# Design review: a nanobody against a nucleotidyl transferase domain protein

The target was a polymerase nucleotidyl transferase domain-containing protein. Its site spanned strands, helices and loops, with a mix of aromatic, aliphatic and charged side chains.

Target sequence: MAMTEEGLIEEAGRRLTAAAPDADIILFGSRARGEARPDSDLDLLVIEPDFARRGEEYGRLRKELRGLDVAIDLVIYRRREAEEWGDVPGSFLNRVLGEGRVLAGT

Starting nanobody: QVQLVESGGGLVQPGGSLRLSCAASGFSFRLYSLWALGWFRQAPGQGLEAVAAISKDGSSTYYADSVKGRFTISRDNSKNTLYLQMNSLRAEDTAVYYCAANPGPFGTNPSDYAYWGQGTLVTVSS

Backbone model:
Amino acid sequence: MAMTEEGLIEEAGRRLTAAAPDADIILFGSRARGEARPDSDLDLLVIEPDFARRGEEYGRLRKELRGLDVAIDLVIYRRREAEEWGDVPGSFLNRVLGEGRVLAGT
Amino acid sequence: QVQLVESGGGLVQPGGSLRLSCAASGFSFRLYSLWALGWFRQAPGQGLEAVAAISKDGSSTYYADSVKGRFTISRDNSKNTLYLQMNSLRAEDTAVYYCAANPGPFGTNPSDYAYWGQGTLVTVSS
């Protein structure tokens, strides 16, 4: 059963919030800018307070997104990493925080 | 479904050069361009050492002190390929070289890399 674009965004946000309840979850890229094509990726940034190993945490969150009928680009940052880069002009984090749509957090 | 494959290893004399490549498949072009990339190496009987890393847009790089001035990391996002140009090779550069991909800020900690290639052997010997 196909979901709408907004339904896929909301479901992805819900799954990530369930897996990482203290995270900020931010949609970015073409879908956040309103420029997406039907086949565009779903670009998601997850900012967690901390985690021990990013590779393992990525795998854990990736598993929760299985079965969604959309290609998902997932990047994850520790909060201190986001604070370090968020105000650096031209950085990835600065651009994402400027253009992104917050799905969950604070 | 994501796969990284290294190539370009081999036997070379001290002072020689090699260029390693890492081809990414199963990535969308945009996914590859959103990830930091790195080269790691492991010599026989040794632990894993970070050799070089590069940010997603190529604007920031890291090099181990042992390779600075001799090795150059680069990426070509249009070809989904990571490179390591190795010049002035020494016997201590002998190792299996791995490429890896990191879904966060670039860095030197192997535990922050989510995908790894199988490795390519570089042997520097007379």
């Amino acid at each position: 059963m196909a979901m709408t674009e907004e339904g896929l965004i909301e479901e992805a946000g819900r799954r990530l919030t369930a897996a990482a309840p203290d995270a900020d979850i931010i949609l970015f890229g073409s879908r956040a800018r309103g420029e997406a094509r039907p086949d565009s990726d779903l670009d998601l940034l997850v900012i967690e307070p901390d985690f021990a190993r990013r590779g393992e945490e990525y795998g854990r969150l990736r598993k929760e997104l299985r079965g969604l009928d959309v290609a998902i680009d997932l990047v994850i940052y520790r909060r201190r990493e986001a604070e370090e880069w968020g105000d650096v002009p031209g950085s990835f984090l600065n651009r994402v925080l400027g253009e992104g749509r917050v799905l969950a957090g604070t | 479904q994501v796969q990284l494959v290294e190539s370009g290893g081999g036997l070379v004399q001290p002072g020689g050069s090699l260029r390693l490549s890492c081809a990414a498949s199963g990535f969308s072009f945009r996914l590859y361009s959103l990830w930091a990339l790195g080269w790691f190496r492991q010599a026989p009987g040794q632990g894993l050492e970070a050799v070089a890393a590069i940010s997603k847009d190529g604007s920031s790089t890291y090099y181990a002190d042992s390779v600075k001035g001799r090795f150059t990391i680069s990426r070509d996002n249009s070809k989904n390929t990571l490179y390591l140009q190795m010049n002035s090779l020494r016997a201590e550069d002998t190792a299996v070289y791995y490429c890896a991909a990191n879904p966060g800020p670039f860095g030197t900690n192997p535990s922050d890399y989510a995908y790894w290639g199988q490795g390519t052997l570089v042997t520097v010997s007379s």

All structures and effects described here came from computation, and none was measured experimentally. Residues are numbered sequentially along each chain, without an antibody numbering scheme.

## The CDR1 and CDR3 loops

Round 1 applied L31Y+P105R to the starting design, and predicted affinity was lower. Neither version could be placed reliably on the target, so contacts could not explain the result.

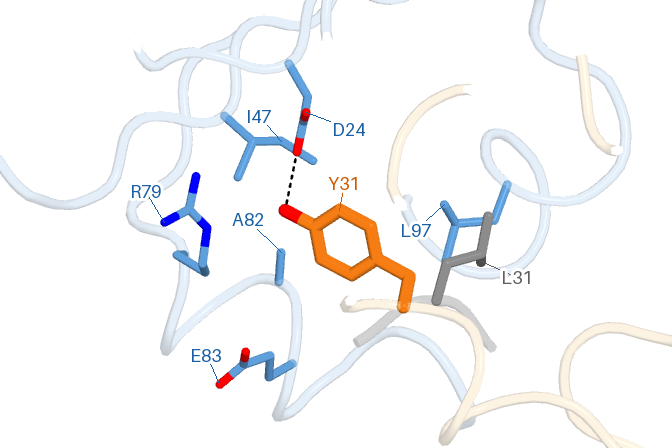
L31Y near target Arg79, Ala82 and Glu83, with the old binder laid onto the new pose (old side chain gray, new one orange, target residues blue). These views use one predicted model apiece and draw its polar contacts as dashes; the discussion ignores those that don't recur across predictions.

Round 2 tried P105I alone, which also lowered predicted affinity. The binding mode remained uncertain with isoleucine in CDR3, and the starting design stayed the running best.

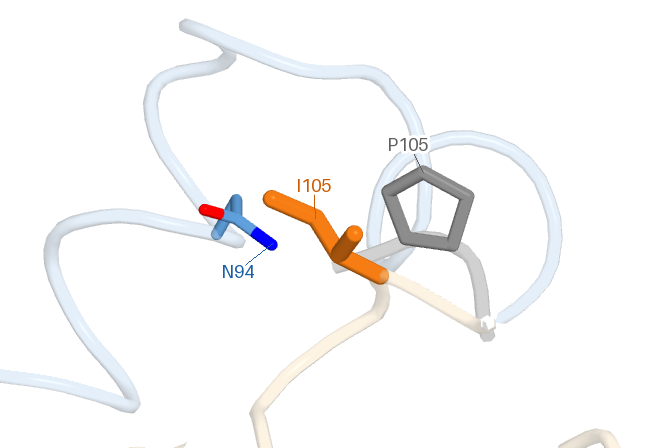
P105I near target Asn94, with the old binder laid onto the new pose.

With L34Y+Y115I in round 3, predicted affinity was far higher. The nanobody now took up a well-defined position, with its CDR1 Tyr34 against target Phe28, Asp43 and Phe92, while Ile115 in CDR3 made no lasting contact. An aromatic ring plausibly suited the two phenylalanines better than leucine did, although the paired mutations could not be credited separately. Both were carried forward.

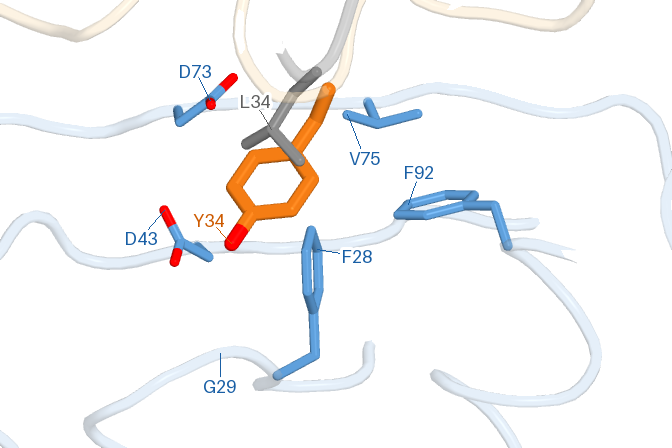
L34Y among target Phe28, Asp43, Asp73 and Phe92.

## CDR3 and the surface around target Arg54

Round 4 introduced F29Y+P103I, and predicted affinity was much lower than for the running best. Binder Phe29 had made no stable contact, but Pro103 had rested against target Arg54 and Tyr58 and formed a backbone hydrogen bond with Ile76. The variant had no reliable placement, perhaps because proline's ring had held the backbone in shape for that bond.

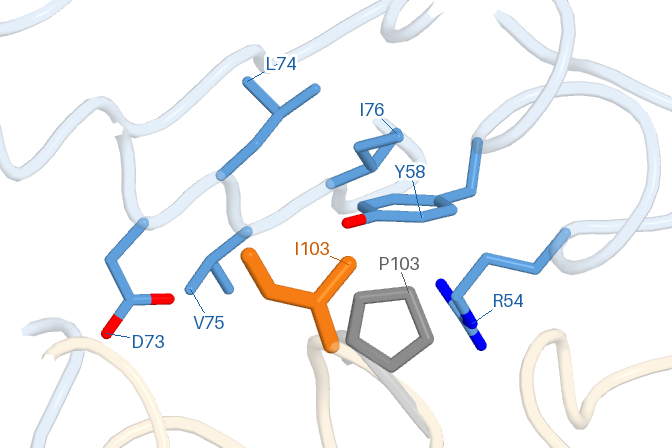
P103I laid onto the earlier pose, beside target Arg54, Tyr58 and Ile76.

P105D+D112Q, in round 5, lowered predicted affinity sharply and left the binding mode unresolved. Binder Pro105 had lain against target Arg54, Tyr77 and Glu81, while binder Asp112 had formed salt bridges with Arg54 and Arg78. Glutamine lacks the charge for those bridges, and an aspartate at 105 may have been repelled by Glu81.

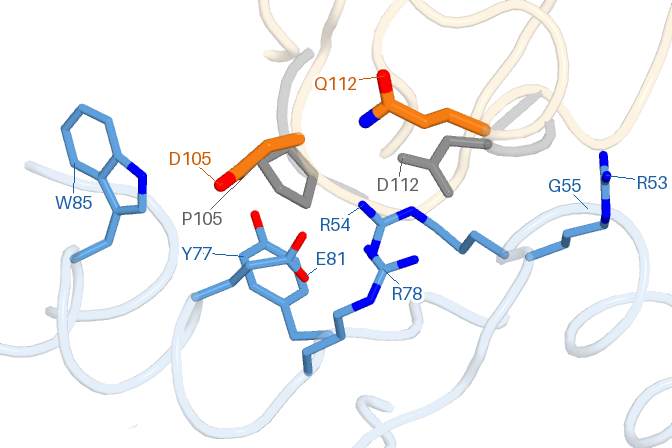
P105D+D112Q laid onto the earlier pose, with target Arg54, Tyr77, Arg78 and Glu81.

Round 6 paired P105L+S111V and gave far lower predicted affinity, again without a dependable pose. Binder Ser111 had touched target Arg53 and made backbone-to-backbone hydrogen bonds with Arg54 and Gly55. Such bonds need a close approach, which branched valine may have hindered, though losing Pro105 could equally have been responsible.

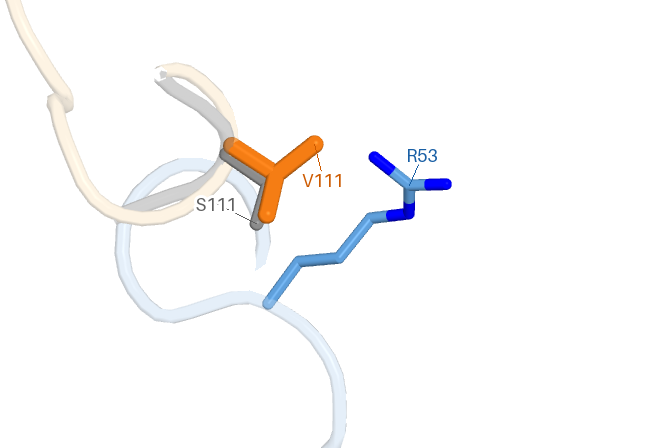
S111V laid onto the earlier pose, next to target Arg53.

## The target's aromatic residues

In round 7, Y34L+N102T made predicted affinity much lower. It removed the binder ring that met target Phe28, Asp43 and Phe92, along with binder Asn102, which had hydrogen-bonded to target Arg54. No clear binding mode remained. This fitted a role for Tyr34 without isolating it.

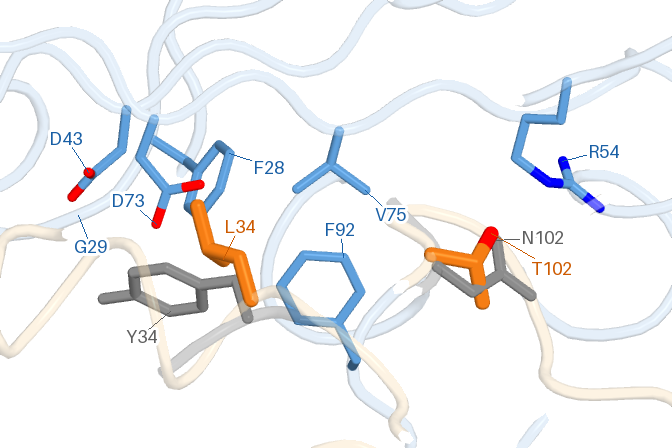
Y34L+N102T laid onto the earlier pose, with target Phe28, Asp43, Arg54 and Phe92.

Round 8 tested W35L alone, and predicted affinity fell steeply. In CDR1, Trp35 had leaned on target Tyr58 and hydrogen-bonded to Asp73. Leucine offers neither a broad ring nor a side-chain hydrogen bond donor, which probably explained why the variant could not be placed with confidence.

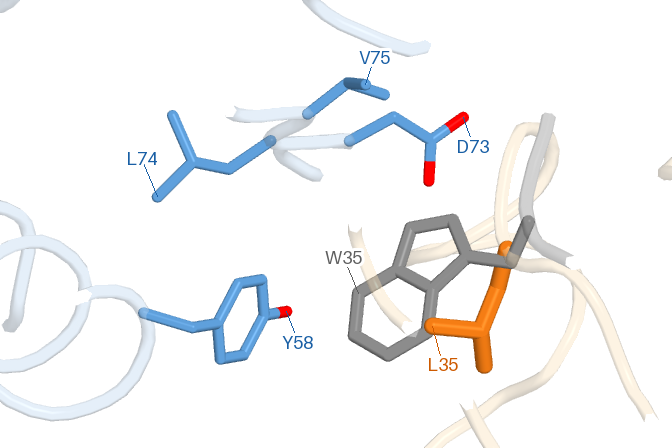
W35L beside target Tyr58, Asp73, Leu74 and Val75.

P103M+A114M followed in round 9, with far lower predicted affinity and no settled pose. Binder Pro103 and Ala114 had both contacted target Tyr58, so two long methionines may have crowded that surface. Both replacements of Pro103 had now fared badly, but each came with another mutation.

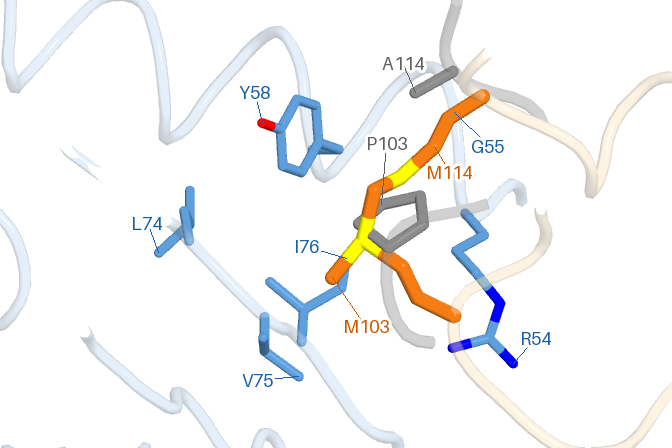
P103M+A114M around target Arg54, Tyr58 and Ile76.

Round 10 made the CDR2 mutation K56Q, and predicted affinity was much higher. Glutamine lay against target Phe92, as lysine had. The new contacts appeared elsewhere: binder Tyr34 hydrogen-bonded to target Asp43, and binder Phe106 met target Trp85. Removing a positive charge near target Arg95 may have let the loops settle more closely. This variant became the running best.

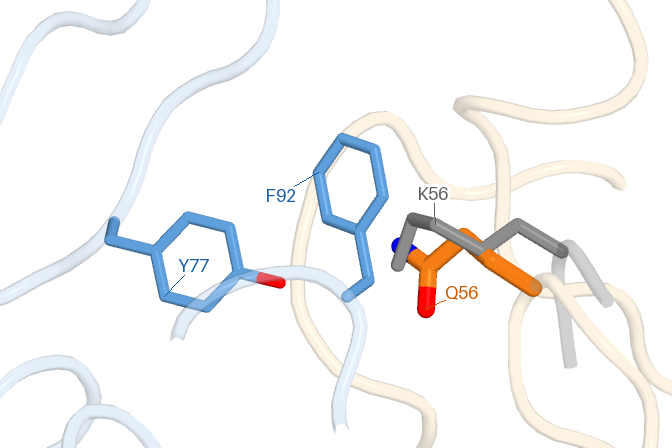
K56Q with target Tyr77 and Phe92.

## The rim of the interface and the arginine patch

After S28Y in round 11, predicted affinity was essentially unchanged. Binder Ser28 had only grazed target Asp41, whereas tyrosine hydrogen-bonded to target Arg62 and reached Ala71. These added contacts brought no clear benefit, and the mutation was not kept.

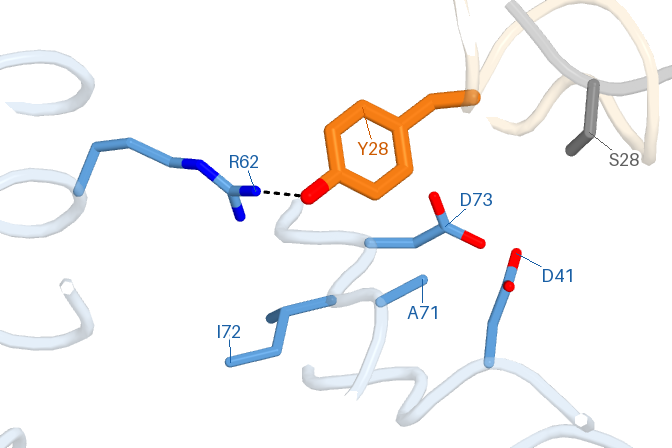
S28Y near target Asp41, Arg62 and Ala71.

Round 12 combined N102E+D112E, leaving predicted affinity far lower. Binder Glu102 made a salt bridge to target Arg54 in place of asparagine's hydrogen bond, and Glu112 kept aspartate's contacts, including the bridges to Arg54 and Arg78. However, binder Ser111 lost its backbone hydrogen bond with Arg54. The longer side chains may have displaced the loop, at a cost that the extra charge pair did not repay.

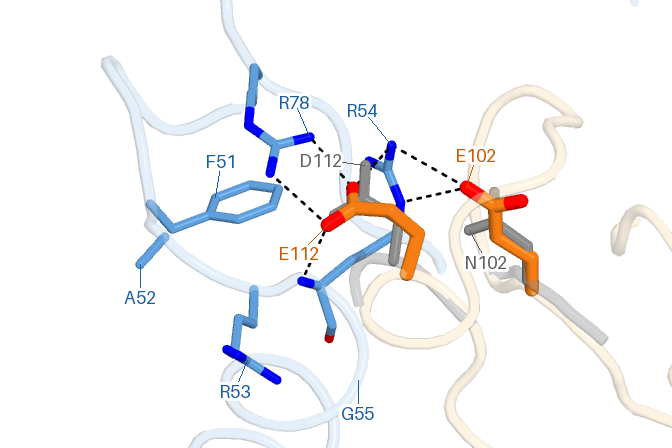
N102E+D112E with target Arg53, Arg54, Gly55 and Arg78.

For S33G+Q56K in round 13, predicted affinity was again much lower. Binder position 33 lost its faint contact with target Phe92, while Lys56 still lay against that ring. Binder Tyr34 lost both its hydrogen bond and its packing with target Asp43, and binder Leu31 parted from target Asp73. This agreed with the earlier preference for glutamine at 56, though glycine may also have loosened CDR1.

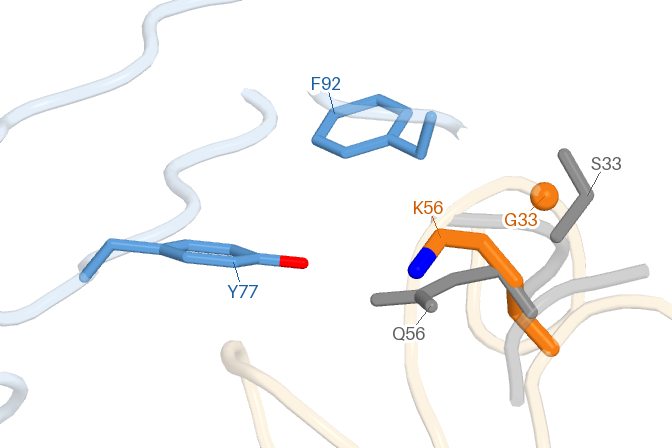
S33G+Q56K near target Tyr77 and Phe92.

Round 14 brought R30N+G104P and a large drop in predicted affinity. Binder Arg30 had only brushed target Asp73, and Gly104 had lightly touched Arg54, Ile76 and Tyr77. Such slight contacts did not explain the loss of a defined pose. Proline may have forbidden a CDR3 backbone shape that glycine allowed.

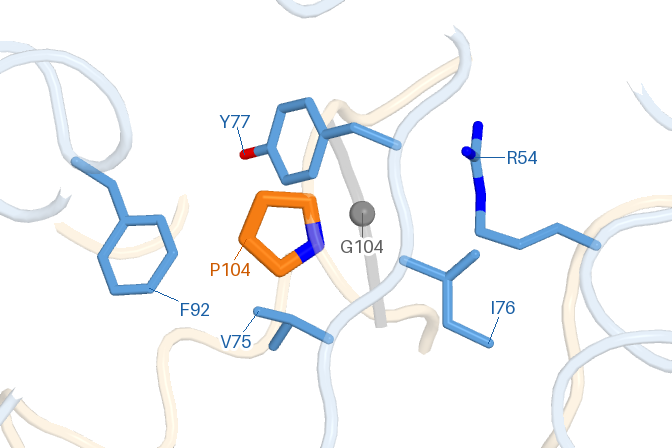
G104P laid onto the earlier pose, beside target Arg54, Ile76 and Tyr77.

S33T, in round 15, left predicted affinity about the same. Serine and threonine each made only marginal contact with target Phe92, so the extra methyl group seemed tolerated but of little use. The running best kept serine.

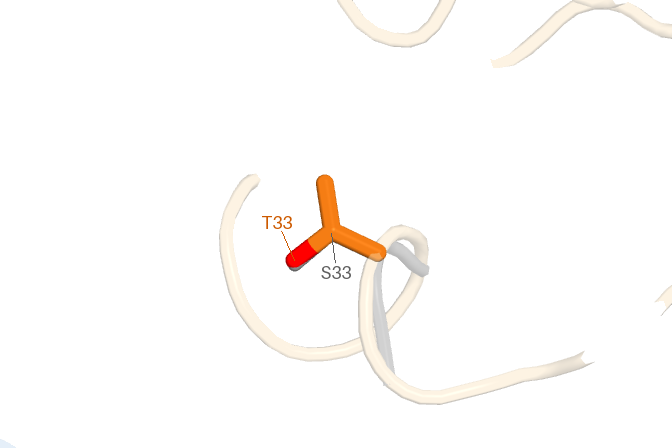
S33T, with no target residue close enough to be drawn.

In round 16, Y113Q lowered predicted affinity greatly. Binder Tyr113 had scarcely reached target Gly55, yet the variant had no trustworthy placement. Direct contacts did not account for this, and the ring may instead have supported the fold of CDR3.

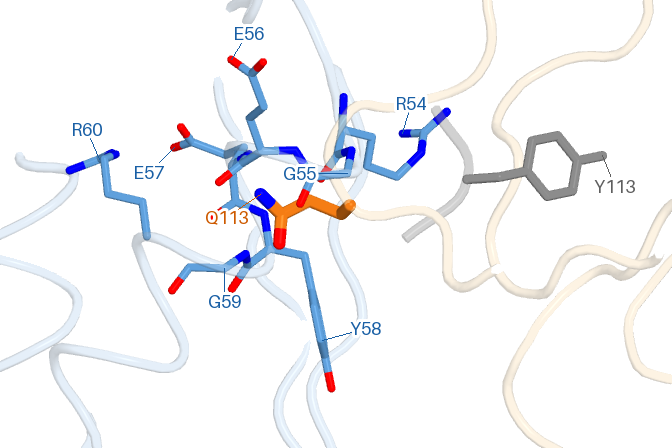
Y113Q laid onto the earlier pose, near target Arg54, Gly55 and Tyr58.

## The whole interface

The best design overall was the round 10 variant, L34Y+K56Q+Y115I, with a confidently modelled interface and far higher predicted affinity than the start.

Final nanobody: QVQLVESGGGLVQPGGSLRLSCAASGFSFRLYSYWALGWFRQAPGQGLEAVAAISQDGSSTYYADSVKGRFTISRDNSKNTLYLQMNSLRAEDTAVYYCAANPGPFGTNPSDYAIWGQGTLVTVSS

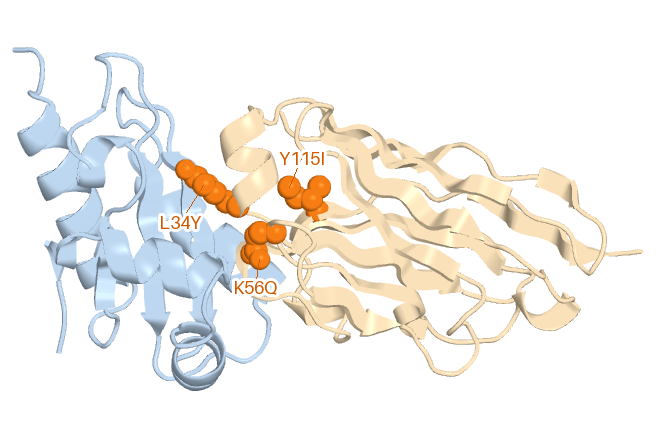
The final complex, with the target pale blue, the binder pale orange and the side chains that differ from the start as orange spheres.

In CDR1, the predictions favored two aromatic residues: Tyr34 against target Phe28, Asp43, Asp73 and Phe92, and Trp35 against Tyr58. In CDR2, they preferred neutral glutamine to lysine at 56, beside an Asp57 that formed a salt bridge with target Arg95.

In CDR3, they favored a loop lying close around target Arg54. Binder Asn102 and Asp112 supplied short polar and acidic side chains, and Pro103 and Ser111 made backbone hydrogen bonds. Compact Gly104, Pro105 and Ala114 and aromatic Phe106 and Tyr113 completed the loop. Single mutations supported Trp35, Gln56, Tyr113 and, in the starting design, Pro105, while the other preferences rested on paired mutations or contacts alone.

The predictions argued against removing the rings at binder positions 34, 35 and 113, restoring lysine at 56, or enlarging the compact CDR3 residues. They gave no clear reward for added bulk at positions 28 and 33.